# An antibody against a Rieske domain, change by change

Our starting design is an antibody Fv, with its heavy-chain and light-chain loops gathered around two loops of a Rieske domain-containing protein from a Marinimicrobia bacterium.

The target: MTNWTKLTDCRNLPVQQGRVVVVNEKPIAVFNIDGEFTAMDNRCPHRGGSLGDGEIEGEIVTCPWHGWQFNCRTGRAVENSSITVPTFPVDVRPDGLFVRID

The starting design: VH: QVQLLESGGKLVKPGGSLRLSCAASGFTFRYSLMIWIRQAPGKGLEWISYISYNSINIIYADSLMGRFTISRDNAKNSLYLQMNSLRTEDTAVYYCARINSGGYYGSEDDNYIVHWGQGTLVTVSS VL: DIVMTQSPLSLPVTPGEPASISCRSSQSLLRARGNNVLEWYLQKPGQSPQLLIYLGSNRYSGVPDRFSGSGSGTDFTLKISRVEAEDAGVYYCMQVAEWPETFGGGTKVEIK

Modelled complex:
């Protein structure tokens, strides 16, 4: 059975911004990339920095602490594509955004 | 209270193998990034291996030349280091260490190494 | 790998006097947002290392304000304004810009 969870306060997320939300005790980074919503694990694999608080240029987020960069759509690190952050499907519905993290 | 306890260090002959364990308690281990760091007697610190909380990302120092394998068992709150083809230059105290990833939101204090174990001594000698 | 070079190797200090420890990296540690991604650790005799400074200049919680970190790019300094007996041990700088993360060779601070 596939479980979708509604994301609190994410529908109004401005273009080219990210936000951290907690789903079942897991912090998730949600991004609005040119009108398309993406979601991934919030924790930078380097040292656990908050990716949802990072600066975004194009579809690349920069971790605010150590400057590691990740593609918001694929979760892959820019300088080493074998390093990844788990990504999650997002479904845009009339009543909000939903994510599946199972 | 956060605790990390390494075990398994002992005297081993060159070419031998040894598995180190690190038992964790006092925090949510399955969310933590984990590192092995070693220190040869009378020498400085050396970062040797890293594993992400879900084991998707694993990194080794080049000096290990593929001889070591890091792993974790999140159900048992345990971190492991399998060491093969041991050499005398692998003689060191081995520390496991935790990078705290924080809880609900990562805090500004969550991105560095705060919690270290006491270390376990591996001696490689004929 | 980024090579970290510390000096001096040994630093005898009279209690109450200042101490200064230098760390130089083979590559710039300055990153986006102006962060210098360098940490300082103290290893007291018989103990595991403990964090003192992160991001070049920020004191970790509970670290006395006599400890300060400064520098940028490739040159960094840890200062202790008035050394106390419990400050004895080996100080390490560590770059956290890239894997493998690397330590300096250490500076042993001894109380005279």
């Amino acid at each position: 059975m596939t479980n979708w969870t509604k994301l609190t306060d994410c529908r109004n997320l401005p273009v080219q911004q990210g936000r951290v939300v907690v789903v079942n005790e897991k912090p998730i980074a949600v991004f609005n990339i040119d009108g398309e919503f993406t979601a991934m694990d919030n924790r930078c694999p380097h040292r656990g920095g908050s990716l949802g608080d990072g600066e975004i240029e194009g579809e690349i987020v920069t971790c605010p602490w150590h400057g590691w960069q990740f593609n918001c759509r694929t979760g892959r690190a820019v300088e080493n594509s074998s390093i990844t952050v788990p990504t999650f499907p997002v479904d845009v519905r009339p009543d909000g955004l939903f994510v599946r993290i199972d | 209270q956060v605790q990390l306890l390494e075990s398994g260090g002992k005297l081993v002959k060159p070419g031998g193998s040894l598995r180190l364990s690190c038992a964790a308690s006092g925090f949510t281990f399955r969310y933590s990034l984990m590192i092995w760091i070693r220190q040869a007697p009378g020498k400085g610190l050396e970062w040797i291996s890293y594993i992400s909380y879900n084991s998707i990302n694993i990194i080794y120092a080049d000096s290990l030349m593929g001889r070591f394998t890091i792993s974790r068992d999140n159900a048992k709150n345990s971190l492991y280091l399998q060491m093969n083809s041991l050499r005398t230059e692998d003689t060191a105290v081995y520390y496991c260490a935790r990078i705290n990833s924080g809880g609900y939101y990562g805090s500004e204090d969550d991105n560095y190494i705060v919690h270290w174990g006491q270390g376990t001594l591996v001696t490689v000698s004929s | 790998d980024i090579v970290m070079t510390q000096s001096p190797l040994s630093l005898p200090v009279t209690p109450g006097e200042p101490a200064s420890i230098s760390c130089r990296s083979s590559q710039s540690l300055l990153r986006a947002r102006g962060n210098n991604v360098l940490e300082w650790y103290l290893q007291k005799p018989g103990q595991s290392p403990q964090l003192l400074i992160y991001l070049g200049s920020n004191r970790y919680s509970g670290v006395p304000d006599r400890f300060s970190g400064s520098g940028s790019g490739t040159d960094f300094t840890l200062k202790i304004s008035r050394v106390e007996a419990e400050d004895a041990g080996v100080y390490y700088c560590m770059q956290v810009a890239e894997w493998p993360e690397t330590f300096g060779g250490g500076t042993k601070v001894e109380i005279k």

Numbering runs sequentially along each chain. Both chains meet the target's Arg43–Arg47 stretch, while mostly light-chain residues cover its Pro64–Trp68 stretch. Every structure and binding outcome here comes from computation, with nothing measured.

## Heavy-chain Y50R + E108D, light-chain A32L + R33F

Heavy-chain Tyr50 hydrogen-bonds to the target's Pro45 backbone, and Glu108 rests on target Trp65. Light-chain Ala32 grazes target Thr62, and Arg33 pairs with target Glu55.

After these changes, predicted affinity is far lower. No reliable pose emerges; losing those polar contacts may contribute.

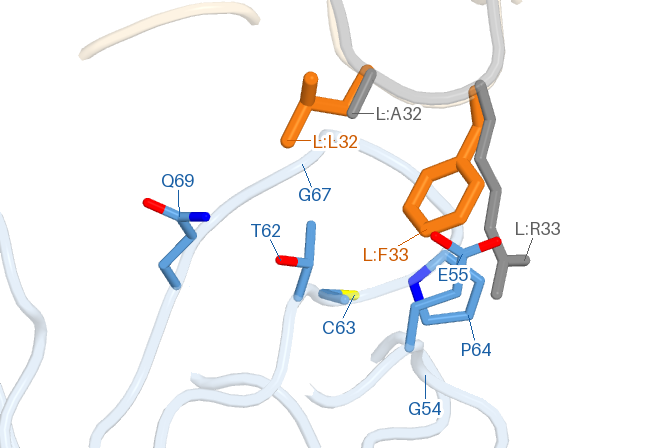
Light-chain R33F + A32L near target Glu55, Thr62 and Pro64, with old side chains gray, new ones orange and target residues blue. The close-ups each come from a single predicted structure, whose polar contacts are dashed; some don't hold up in repeat predictions, and the text doesn't count them.

## Heavy-chain Y53A + N111S

Tyr53 hydrogen-bonds to the target's Asp41. Asn111 binds target Arg47 through its backbone and touches target Trp65.

This variant is predicted to bind about as well as the starting design, which we keep. Ser111 preserves those contacts, while Ala53 gives up Asp41, suggesting that bond is dispensable.

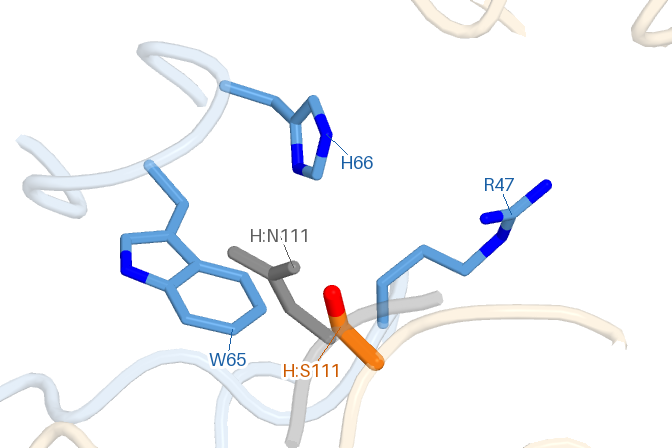
Heavy-chain N111S near target Arg47 and Trp65.

## Heavy-chain I99Y, light-chain E39Q

Both positions meet the target's Arg47: Ile99 lies against it and Glu39 forms a salt bridge.

If we apply this pair, predicted binding drops sharply, and the pose becomes uncertain. Glutamine removes a countercharge, and tyrosine may crowd the arginine.

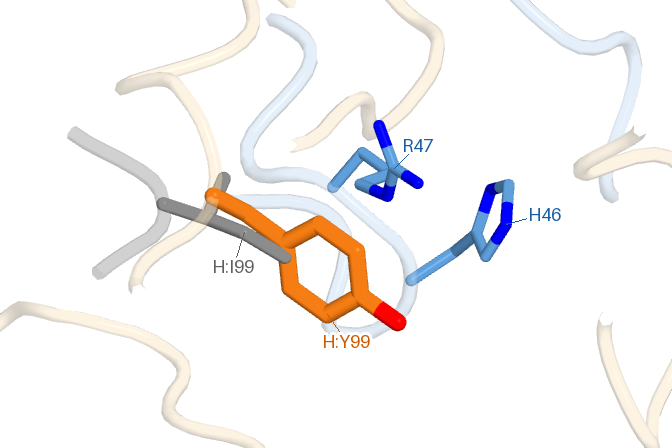
Heavy-chain I99Y, laid onto the earlier pose, near target His46 and Arg47.

## Heavy-chain Y31W + Y104F + Y105R, light-chain E39Y

The heavy-chain tyrosines touch the target's Arg43, Val22 and Val20, respectively. Light-chain Glu39 pairs with target Arg47.

Modelled with the target, this variant seems a far weaker binder, without a dependable pose. Removing Glu39's charge is again a suspect, though never tested alone.

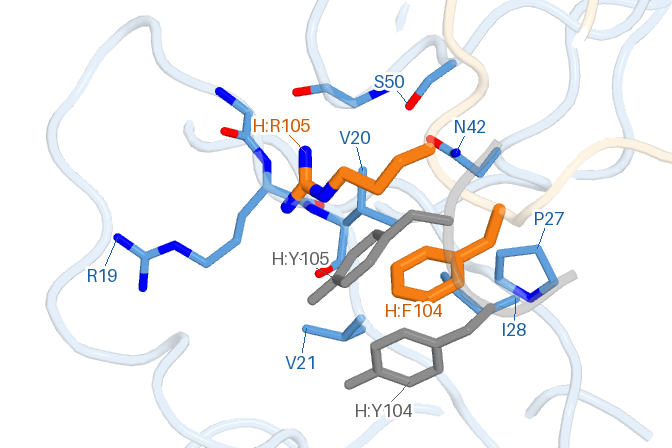
Heavy-chain Y104F + Y105R, laid onto the earlier pose, near target Val20, Pro27 and Ser50.

## Heavy-chain L33Y + N100D

Leu33 leans on the target's Arg47; Asn100 has no steady contact.

By the model's reckoning, this variant binds more strongly, and it becomes the best design so far. Tyr33 lies along target Arg43, Cys44 and Pro45, hydrogen-bonding to the backbone of the first two. Asp100 only brushes the target, so the tyrosine is the likelier contributor.

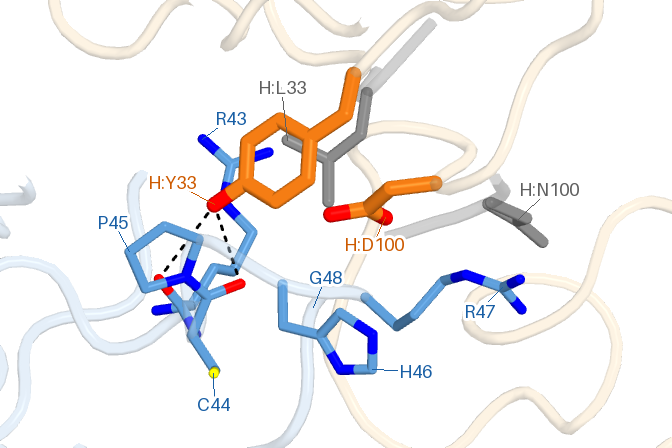
Heavy-chain L33Y + N100D beside the target's Arg43–Gly48 loop.

## Heavy-chain Y33P + N111E

Tyr33 holds the target's Arg43–Pro45 stretch, and Asn111's backbone binds target Arg47.

The thing to know about this pair is that it greatly weakens the predicted interaction. Pro33 hardly reaches the loop and Glu111 has no stable contact, so two backbone attachments disappear together.

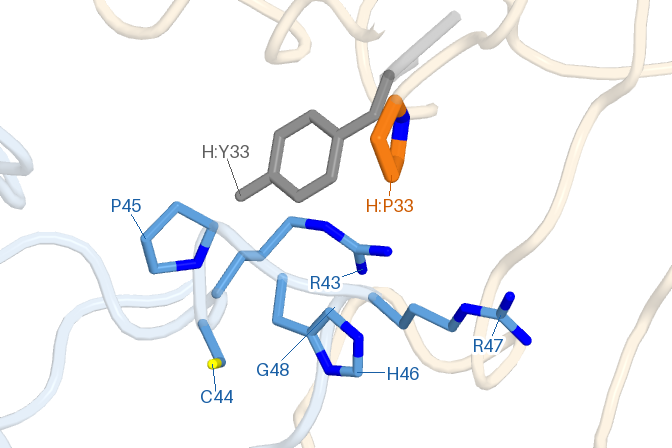
Heavy-chain Y33P beside target Arg43, Cys44 and Pro45.

## Heavy-chain Y50R, light-chain N35L

Tyr50 hydrogen-bonds to the backbone of target Pro45, and Asn35 to that of target Pro64 and Trp65.

After these changes, computed affinity is much lower. Arg50 still bonds to the target backbone, but brings positive charge toward an arginine-bearing loop. Leu35 touches target His66, yet its side chain cannot hydrogen-bond. Either could be costly.

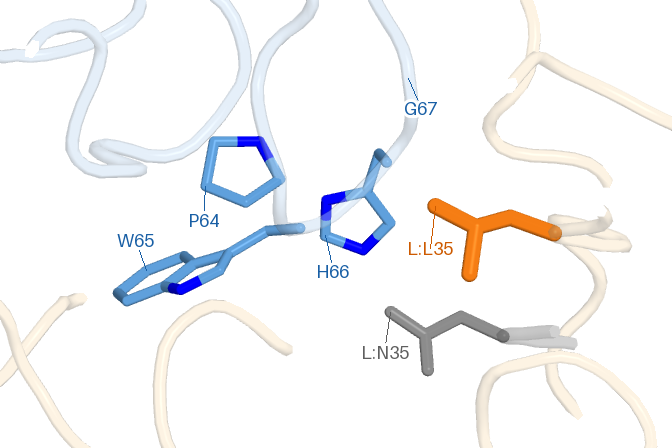
Light-chain N35L near target Pro64, Trp65 and His66.

## Heavy-chain I56L + Y105H + D110H, light-chain Y54F

Heavy-chain Tyr105 rests on the target's Ser50. The others make glancing contacts: heavy-chain Ile56 with target Thr84 and Pro86, Asp110 with target Arg47, and light-chain Tyr54 with target Trp65.

Binding is expected to be worse than in the best design so far. Yet Leu56 packs more closely and His105 hydrogen-bonds to target Asp53. Heavy-chain Tyr33 loses some contact with target Cys44, but the contacts offer no clear explanation.

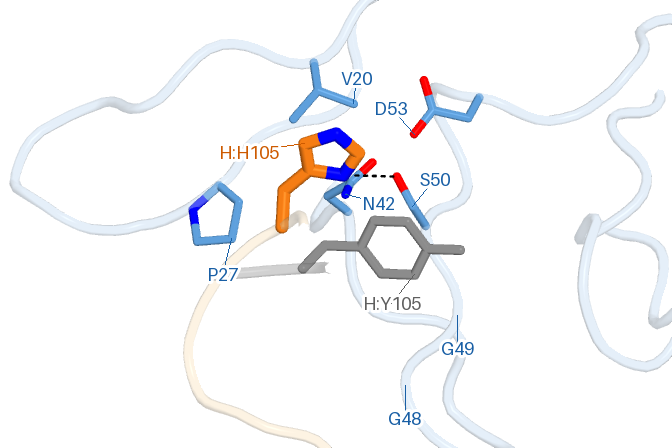
Heavy-chain Y105H near target Val20, Ser50 and Asp53.

## Heavy-chain Y53R + N54K + D100W, light-chain W99V

Heavy-chain Tyr53 bonds to the target's Lys26 and Asp41, while Asn54 and Asp100 sit at the fringe. Light-chain Trp99 covers target Pro45, His46, Trp68 and Ile83.

With these applied, predicted binding falls steeply, and no convincing pose remains. Valine probably covers too little of that patch, and the added positive charges may repel target Lys26 and Arg43.

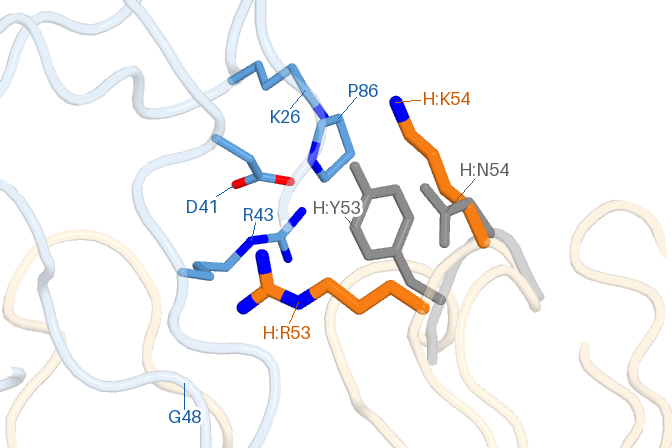
Heavy-chain Y53R + N54K, laid onto the earlier pose, near target Lys26, Asp41 and Arg43.

## Heavy-chain Y33R + I99L + G102E, light-chain E98D

Heavy-chain Tyr33 lines the target's Arg43–Pro45, and Ile99 touches its Arg47. Heavy-chain Gly102 skims target Arg43, as light-chain Glu98 does target Trp68.

In the modelled complex, this variant looks far weaker. Leu99 keeps its contact and the new acids engage little. Arg33 sits near target Arg43, so repulsion is plausible.

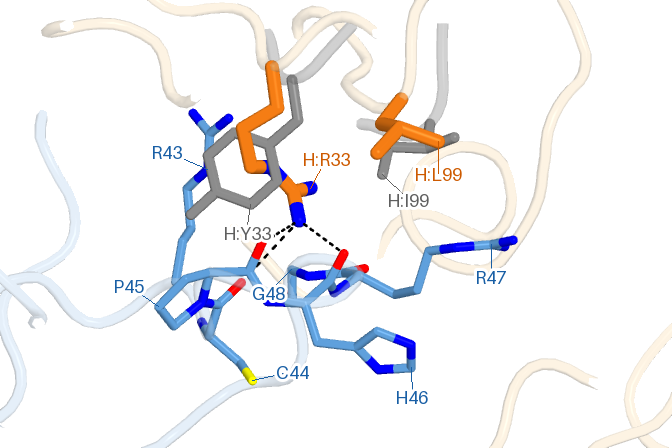
Heavy-chain Y33R + I99L beside target Arg43, His46 and Arg47.

## Light-chain A97I + W99F

Ala97's backbone hydrogen-bonds to the target's Trp68, part of the patch under Trp99.

The model reckons this a weaker binder than the best design so far. Ile97 keeps the bond, Phe99 loses target Pro45 and Ile83, and light-chain Asn35 loses its bond to target Trp65. The pair may shift the light chain's fit; we cannot blame either change alone.

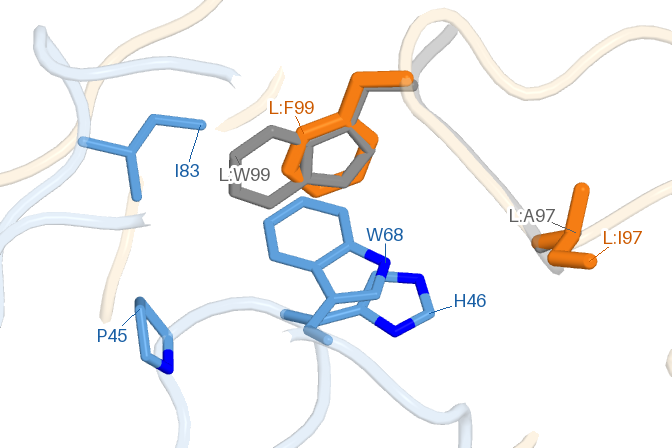
Light-chain W99F + A97I near target Pro45, His46, Trp68 and Ile83.

## Heavy-chain I99E, light-chain R31Q

Ile99 lies against the target's Arg47, and Arg31 against its His66.

These changes weaken the predicted interaction. Gln31 keeps its contact and Glu99 gains a salt bridge to Arg47, but heavy-chain Tyr33 lets go of target Cys44 and Pro45. Arg47 already has two acidic partners, so a third may bring more disruption than benefit.

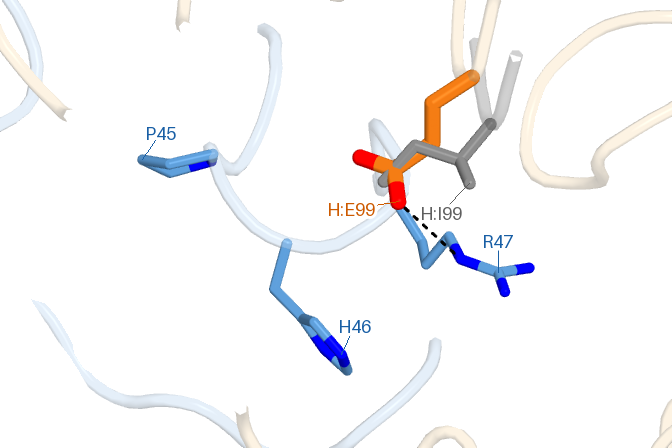
Heavy-chain I99E near target Pro45, His46 and Arg47.

## Heavy-chain Y31L + Y33R

Tyr31 hydrogen-bonds through its backbone to the target's Arg43, where Tyr33's contacts also begin.

Afterward, predicted affinity is far lower. Leu31 loses that bond, and Arg33 keeps Arg43 and Pro45 but loses target Cys44. Every replacement of Tyr33 has accompanied a large drop, suggesting that its ring and hydroxyl suit this loop.

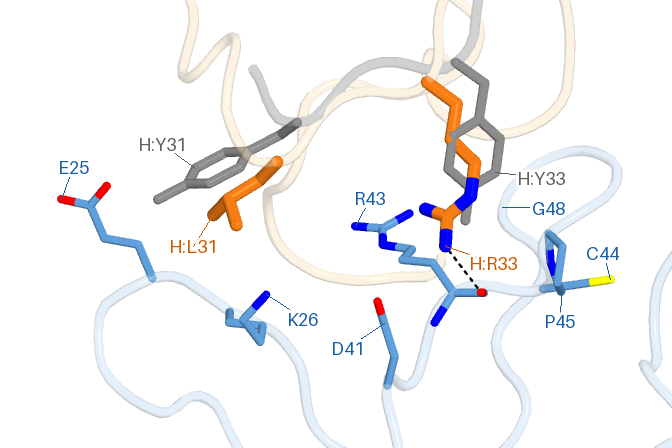
Heavy-chain Y33R + Y31L near target Lys26, Arg43 and Pro45.

## Heavy-chain S52T + N111G

Ser52 has no lasting contact. Asn111 bonds to the target's Arg47 and touches its Trp65.

This variant is predicted to bind more tightly, and becomes the best design so far. Thr52, with its extra methyl, reaches target Pro45. Gly111 keeps the backbone bond, as serine did and glutamate did not, so that bond may matter more than the side chain. Heavy-chain Tyr50 also gains a bond to the target's His46 backbone.

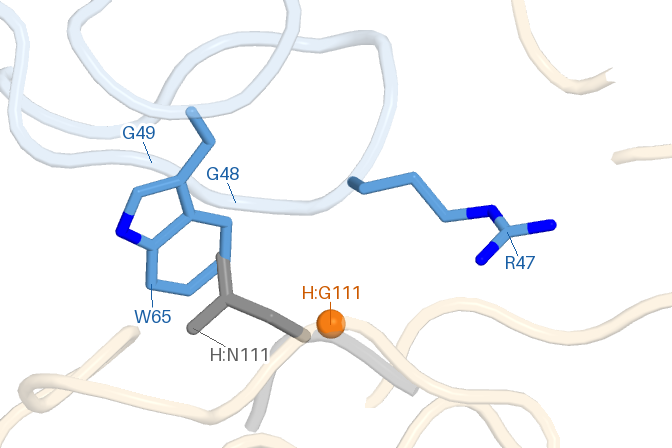
Heavy-chain N111G near target Arg47, Gly48 and Trp65.

## Heavy-chain Y31D + N54D, light-chain V37A + W99F

Heavy-chain Tyr31 bonds to the target's Arg43, and Asn54 grazes its Asp41. Light-chain Val37 touches target His66, and Trp99 covers the target's Trp68 patch.

If we apply these, predicted binding goes up, and we keep them. Asp31 forms a salt bridge with Arg43, plausibly offsetting Asp54's proximity to the like-charged Asp41 and Ala37's looser contact. Phe99 retains target His46, Trp68 and, this time, Ile83, so its fit seems to depend on context.

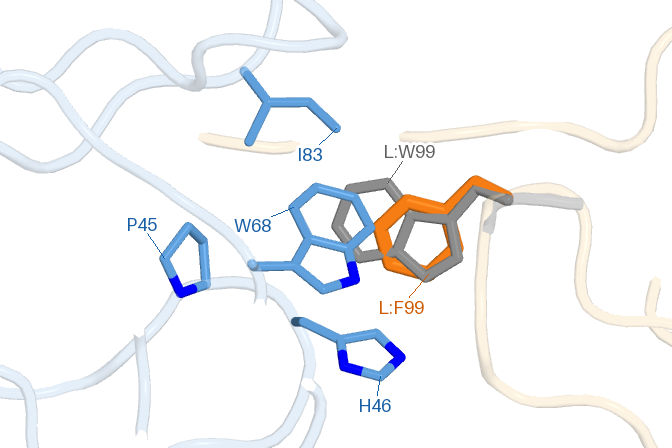
Light-chain W99F near target His46, Trp68 and Ile83.

## What this target wants

That last variant is the best overall, with a confidently modelled interface and far better predicted binding than the start. It carries heavy-chain Y31D + L33Y + S52T + N54D + N100D + N111G and light-chain V37A + W99F.

Its sequence: VH: QVQLLESGGKLVKPGGSLRLSCAASGFTFRDSYMIWIRQAPGKGLEWISYITYDSINIIYADSLMGRFTISRDNAKNSLYLQMNSLRTEDTAVYYCARIDSGGYYGSEDDGYIVHWGQGTLVTVSS VL: DIVMTQSPLSLPVTPGEPASISCRSSQSLLRARGNNALEWYLQKPGQSPQLLIYLGSNRYSGVPDRFSGSGSGTDFTLKISRVEAEDAGVYYCMQVAEFPETFGGGTKVEIK

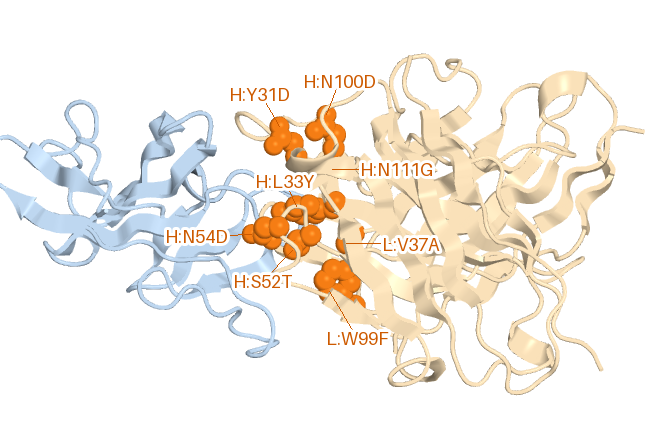
The final complex, with target pale blue, binder pale orange and changed side chains as orange spheres.

The predictions favor a close grip on the target's Arg43–Gly48 loop. Tyrosines at heavy-chain 33 and 50 bind its backbone, threonine at 52 meets Pro45, and aspartate at 31 pairs with Arg43. Target Arg47 is best served by light-chain Glu39 and Glu101, heavy-chain Ile99, and a backbone bond from a small residue at heavy-chain 111. Around the target's Pro64–Trp68, they favor light-chain Asn35 for backbone hydrogen bonds and an aromatic ring at light-chain 99.

They disfavor arginine at heavy-chain 33 or 50, removing light-chain Glu39's charge, and adding bulk or another acid at heavy-chain 99. Because the changes came in groups, each of these preferences remains an inference.